Single substitutions in a nanobody against an Armatimonadota HTH arsR-type domain protein

The target is an HTH arsR-type domain-containing protein from Armatimonadota, and the binder is a nanobody. Residues are numbered sequentially along each chain as shown, not by an antibody scheme.

Target sequence: MNDIVLLGKALSDPTRVRILHALLHSDLCVCEMVDALELGQSTLSAHLQTIRQAGIVETSRRHKMVSYSLAEEARQLIAPIFRLSEPALSADHRLTRDCSRIQERLGLRSHGQCIYGPGQLDRGEDTKK
Starting nanobody, the first template: EVQLQASGGGLVQAGGSLRLSCAASRSISDLRVLGWYRQAPGKQRELVASINDVDVKTYPDSVKGRFAISRDNAENTVYLQMNSLKPEDTAVYYCNTIDRRSEQFWGQGTQVTVSS

Every pose, contact and outcome on this page is a structure prediction model's opinion of the interface; none was measured in a laboratory.

The first variant carried threonine in place of Val56, in the nanobody's CDR2 loop. In the template, Val56 packed against His21, Glu86 and Leu89, all on target helices. Threonine is close to valine in size but brings a hydroxyl group. The predicted verdict was a large loss, and the template stayed as it was. No reliable placement of the variant on the target emerged, so there are no new contacts to compare. A likely reason is that a polar group was a poor exchange for a purely nonpolar one beside Leu89.

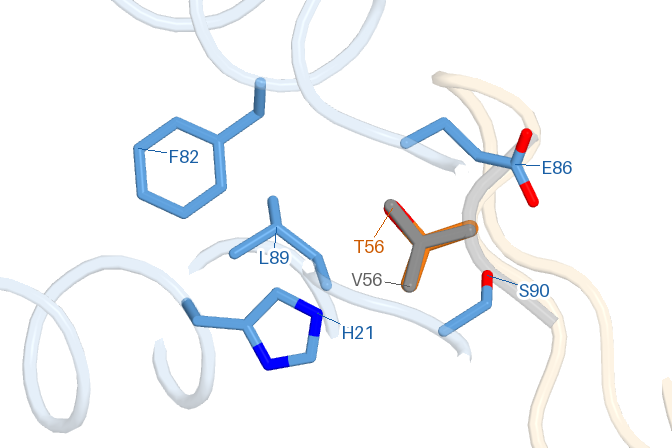
Close-up of threonine (orange) in place of Val56 (gray), laid onto the earlier design's pose, with target residues His21, Phe82, Glu86, Leu89 and Ser90 in blue. Dashes in these pictures mark polar contacts in a single prediction; the text follows the consensus of the predictions, so the two can differ.

The next variant had threonine in place of Lys57, the neighboring CDR2 residue. Lys57 formed a salt bridge with the target's Glu86, and its backbone hydrogen-bonded to Ser90. Predicted binding went down, by a plain rather than a large margin, and the substitution was dropped. The predicted complex was too uncertain to read contacts from. Threonine has no charge, so losing the partner for Glu86 probably contributed.

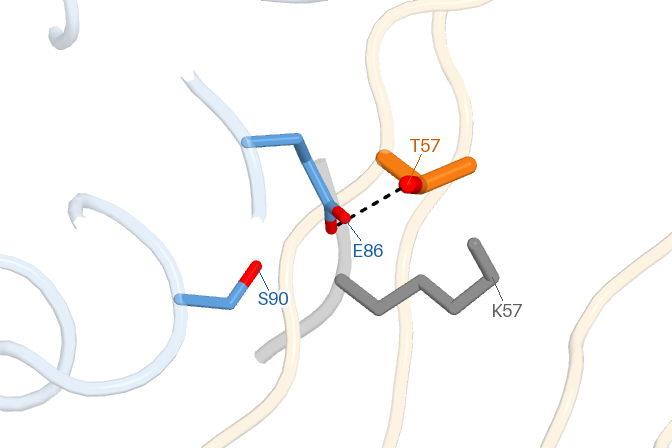
Close-up of threonine in place of Lys57, with target residues Glu86 and Ser90.

Then came lysine in place of Arg32, in CDR1. Arg32 made a salt bridge with the target's Asp27 and also sat near Arg75, which carries the same charge. Lysine keeps the positive charge on a differently shaped side chain. Binding of the target by this variant was predicted to deteriorate plainly, and arginine was kept. Lys32 still paired with Asp27 and still sat close to Arg75, so the listed contacts do not explain the drop.

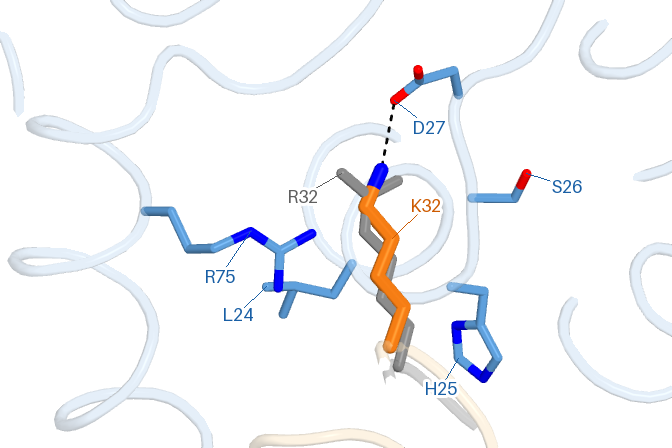
Close-up of lysine in place of Arg32, with target residues Leu24, His25, Ser26, Asp27 and Arg75.

Position 57 was then revisited with alanine in place of Lys57. The template was unchanged, so the residue being replaced still had its salt bridge to Glu86 and its backbone hydrogen bond to Ser90. With alanine there, the nanobody was predicted to grip the target much worse, and the substitution was not carried forward. Again the prediction gave no trustworthy pose. Alanine, like threonine, cannot pair with Glu86, which fits the direction of both results.

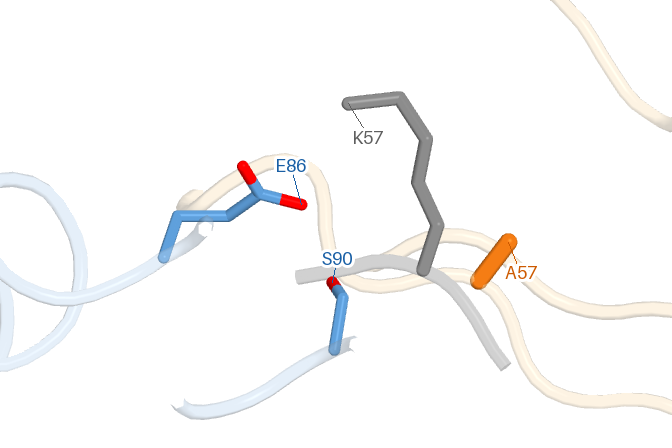
Close-up of alanine in place of Lys57, with target residues Glu86 and Ser90.

The following variant put leucine in place of Ser102, in CDR3. This small polar residue was well connected: it packed on the target's Ser26 and hydrogen-bonded to it, its side chain hydrogen-bonded to the backbone of Asp27, and its own backbone hydrogen-bonded to Arg109. Applied to the template, leucine was predicted to disfavor binding strongly, so serine stayed. The modelled interface lost its definition, leaving no contacts to compare. Leucine is larger and has no hydroxyl, so it could not replace the side chain's hydrogen bonds.

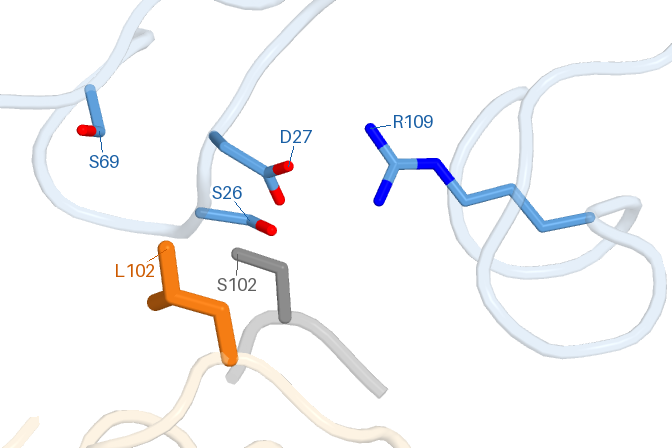
Close-up of leucine in place of Ser102, with target residues Ser26, Asp27, Ser69 and Arg109.

Isoleucine in place of Ser102 was tried on the same template, against the same set of contacts with Ser26, Asp27 and Arg109. Isoleucine is as nonpolar as leucine but branches closer to the backbone. The predicted verdict was another large loss, and the template did not change. No dependable arrangement of the two chains was found. The missing hydroxyl is the simplest explanation here too.

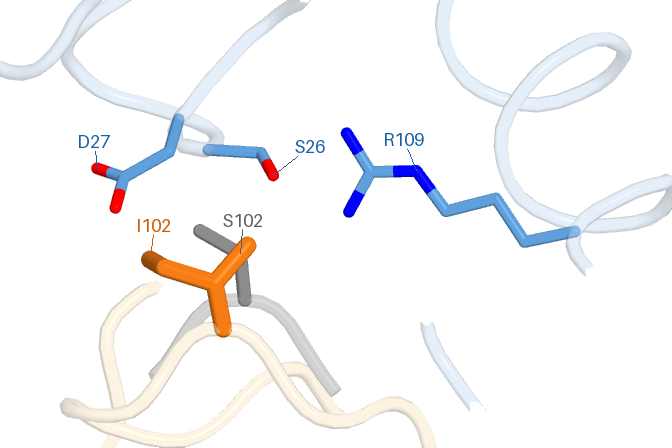
Close-up of isoleucine in place of Ser102, with target residues Ser26, Asp27 and Arg109.

An aromatic side chain followed at the same position: phenylalanine in place of Ser102, again replacing the residue that bonded with Ser26, Asp27 and Arg109. Predicted binding went down by a large margin, and serine was retained. The pose was once more too unsure to interpret. Phenylalanine is much bulkier than serine and cannot form the side chain's hydrogen bonds, so size and lost polarity may both have counted.

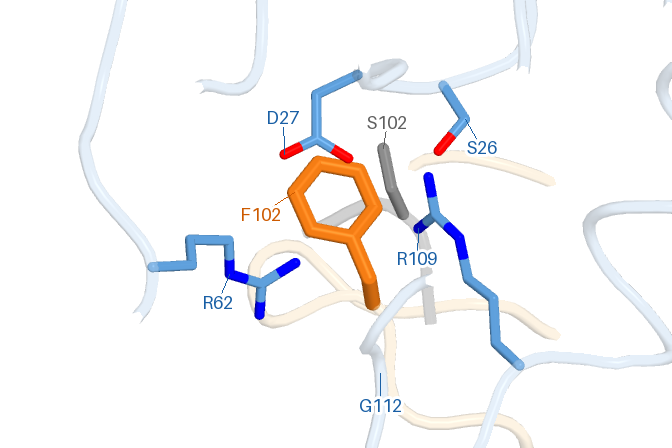
Close-up of phenylalanine in place of Ser102, with target residues Ser26, Asp27, Arg62, Arg109 and Gly112.

Attention moved to another CDR3 position, with valine in place of Ile98. Ile98 packed on the target's Leu106. Valine is also nonpolar but one carbon smaller. Binding of the target after this substitution was predicted to improve greatly, and the variant became the new template. Val98 packed on both His25 and Leu106. Elsewhere, the binder's Arg32 now packed on Ser26 and its Leu47 on Cys99. The smaller side chain may have let the surrounding contacts settle closer together.

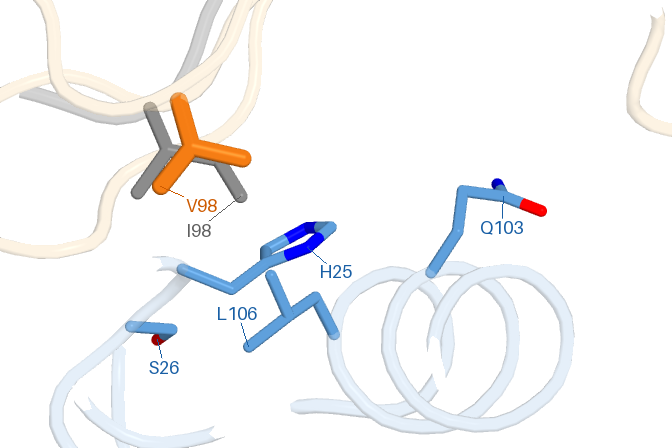
Close-up of valine in place of Ile98, with target residues His25, Ser26, Gln103 and Leu106.

On this new template, leucine was placed in CDR2 in place of Val56, which now packed on the target's Phe82 and Leu89. The exchange keeps the side chain nonpolar and adds one carbon. With leucine, the nanobody was predicted to grip the target far worse, and valine was kept. No confident complex was produced. Since polarity hardly changed, the extra size is the likelier problem.

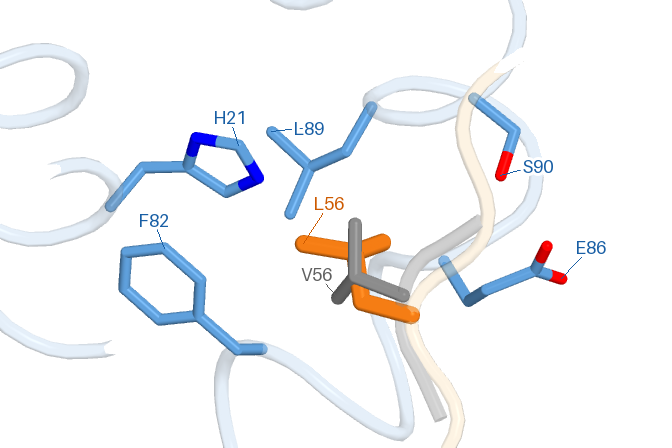
Close-up of leucine in place of Val56, laid onto the earlier design's pose, with target residues His21, Phe82, Glu86, Leu89 and Ser90.

The next variant had histidine in place of Tyr59, at the end of CDR2. The template's Tyr59 touched the target through its backbone, which hydrogen-bonded to Thr96. Applied to the template, the substitution was predicted to be about neutral for binding, and it was not adopted. His59 kept the same backbone bond. The binder's Val54 also came to pack on Phe82, and its Lys64 side chain hydrogen-bonded to the backbone of Ala91. A contact made by the backbone depends less on which side chain is present, which may be why little changed.

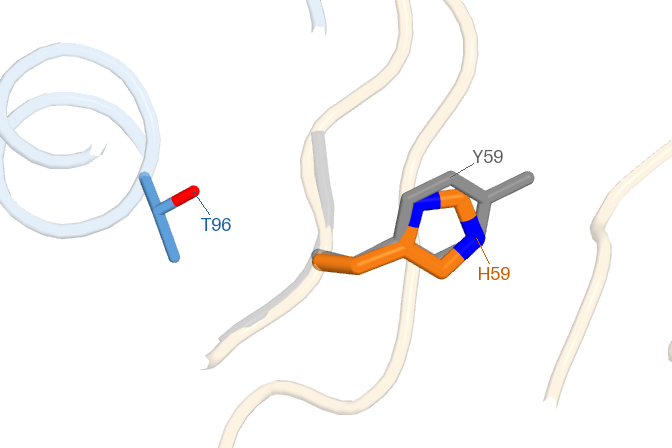
Close-up of histidine in place of Tyr59, with target residue Thr96.

Tyrosine in place of Asn52, also in CDR2, came next. Asn52 made only marginal contact with the target's His21 and Leu24, while tyrosine offers a large aromatic ring with a hydroxyl. The predicted verdict was a plain loss, and asparagine stayed. This happened even though Tyr52 packed on His21, Leu24 and His25 and hydrogen-bonded to His25. Meanwhile the binder's Arg32 gave up its salt bridge with Asp27 and its packing on His25 and Ser26, pairing with Glu72 and packing on Arg75 instead. The bulky ring probably gained its own contacts at the expense of Arg32's.

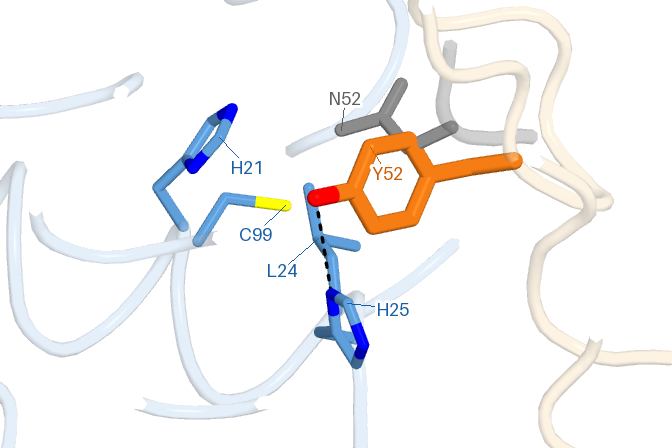
Close-up of tyrosine in place of Asn52, with target residues His21, Leu24, His25 and Cys99.

Leucine in place of Thr58 was another CDR2 variant. Thr58 packed on the target's Leu95 and Thr96, and leucine is larger and fully nonpolar. Predicted binding went up plainly, and this variant became the template. Leu58 packed on Leu95 and Cys99. The binder's Gln104 side chain gained a hydrogen bond to the backbone of Gln103, while Ser102 lost its bond to the side chain of Ser26. A greasier residue beside Leu95 and Cys99 plausibly accounts for the gain.

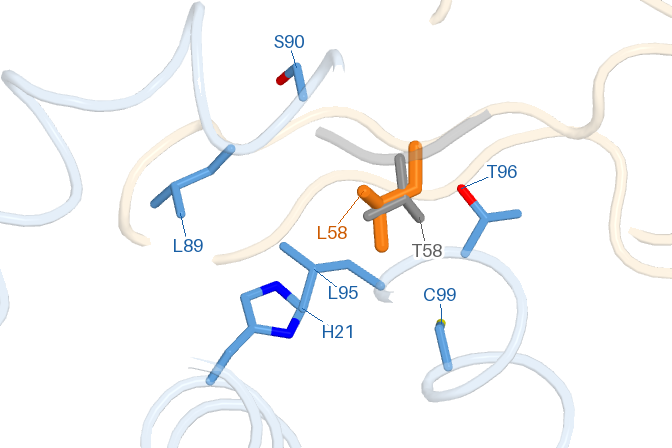
Close-up of leucine in place of Thr58, with target residues His21, Leu89, Ser90, Leu95, Thr96 and Cys99.

CDR1 was then changed again, with glutamate in place of Arg32. In the updated template Arg32 packed on the target's His25 and Ser26 and held its salt bridge with Asp27. Glutamate reverses the charge. Binding of the target was predicted to deteriorate greatly, and arginine remained. The calculation could not place the partners with confidence. Two negative charges, Glu32 and Asp27, would be expected to repel each other.

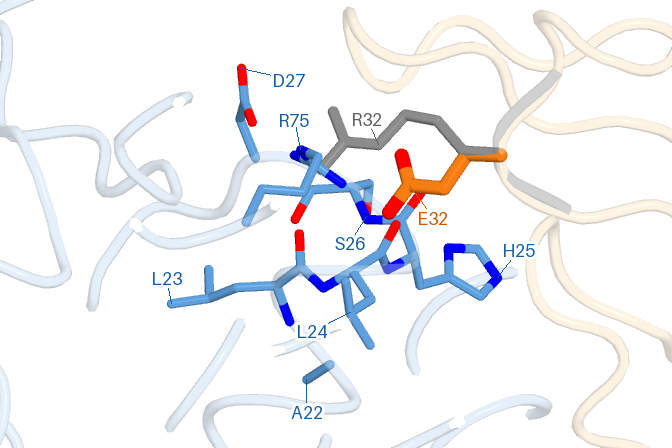
Close-up of glutamate in place of Arg32, laid onto the earlier design's pose, with target residues Ala22, Leu23, Leu24, His25, Ser26, Asp27 and Arg75.

A further variant had valine in place of Ser102. In this template the serine packed on the target's Ser26, and its side chain hydrogen-bonded to the backbone of Asp27. With valine, the nanobody was predicted to grip the target far worse, so serine was kept. Val102 had only slight contact with Arg109. The binder's Arg32 no longer packed on His25 or Ser26, and Pro60 left Thr96, although Tyr37 gained a hydrogen bond to Gln103 and Lys64 now packed on and hydrogen-bonded to His93. Valine is only modestly larger than serine, so the lost hydroxyl is probably a major part of the problem.

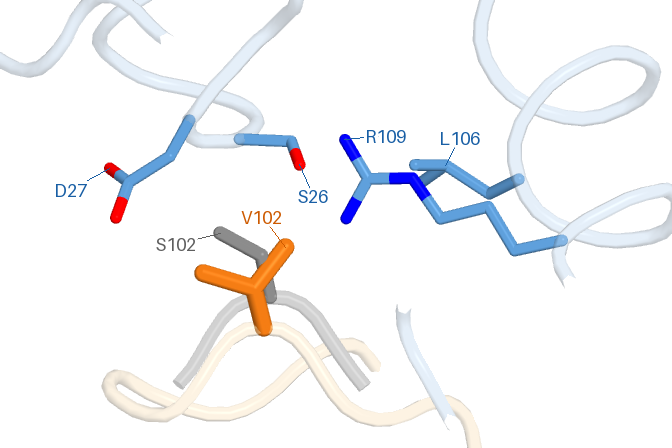
Close-up of valine in place of Ser102, with target residues Ser26, Asp27, Leu106 and Arg109.

Isoleucine in place of Val98 restored the starting residue at that position, now alongside Leu58. Val98 packed on the target's His25 and Leu106. Applied to the template, isoleucine was predicted to disfavor binding strongly, and valine stayed. Ile98 packed on Gln103 and Leu106 but not His25. The binder's Arg32 shifted from Ser26 to Arg75, Leu47 no longer packed on Cys99, and the backbone bond from Tyr59 to Thr96 disappeared. One extra carbon seems to have been enough to disturb the neighboring contacts.

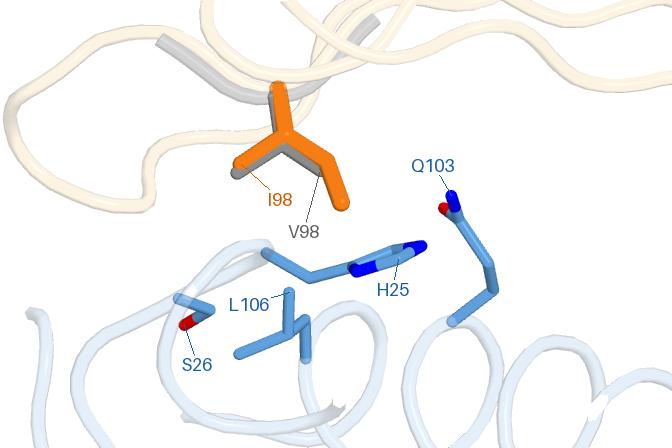
Close-up of isoleucine in place of Val98, with target residues His25, Ser26, Gln103 and Leu106.

The best design overall was therefore the starting nanobody with two substitutions, valine in place of Ile98 and leucine in place of Thr58. It was predicted to bind far better than the start, with a confident modelled interface.

Final nanobody: EVQLQASGGGLVQAGGSLRLSCAASRSISDLRVLGWYRQAPGKQRELVASINDVDVKLYPDSVKGRFAISRDNAENTVYLQMNSLKPEDTAVYYCNTVDRRSEQFWGQGTQVTVSS

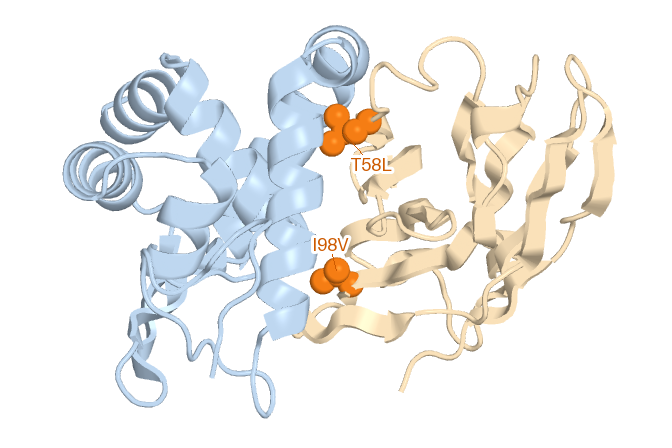
The whole final complex, with the target in pale blue, the binder in pale orange, and the side chains that differ from the start shown as orange spheres.

Taken together, the predictions favor a binder that meets this target with compact nonpolar side chains flanked by a few well-placed polar ones. Position 98 calls for valine, which fits against His25 and Leu106; isoleucine came out far behind it in both directions of the exchange. Position 56, near Glu86 and Leu89, also favors valine, since neither a polar side chain of similar size nor a larger nonpolar one was tolerated. Position 58 favors leucine over threonine beside Leu95 and Cys99, though that rests on one comparison.

Position 102 needs a small side chain with a hydroxyl, to reach the backbone of Asp27; all four nonpolar replacements fared much worse. Position 32 favors arginine opposite Asp27. Positive charge alone is not enough, because lysine kept the salt bridge and still lost ground, and negative charge should be avoided. Position 57 favors lysine over threonine or alanine, but the role of its charge is less certain: in the final complex only its backbone bond to Ser90 remains, not the salt bridge to Glu86. Position 59 appears tolerant, at least of histidine. At position 52, a large aromatic ring is best avoided, since its added contacts came with the loss of Arg32's pairing with Asp27. More contact at one residue is no benefit if it unsettles a better one nearby.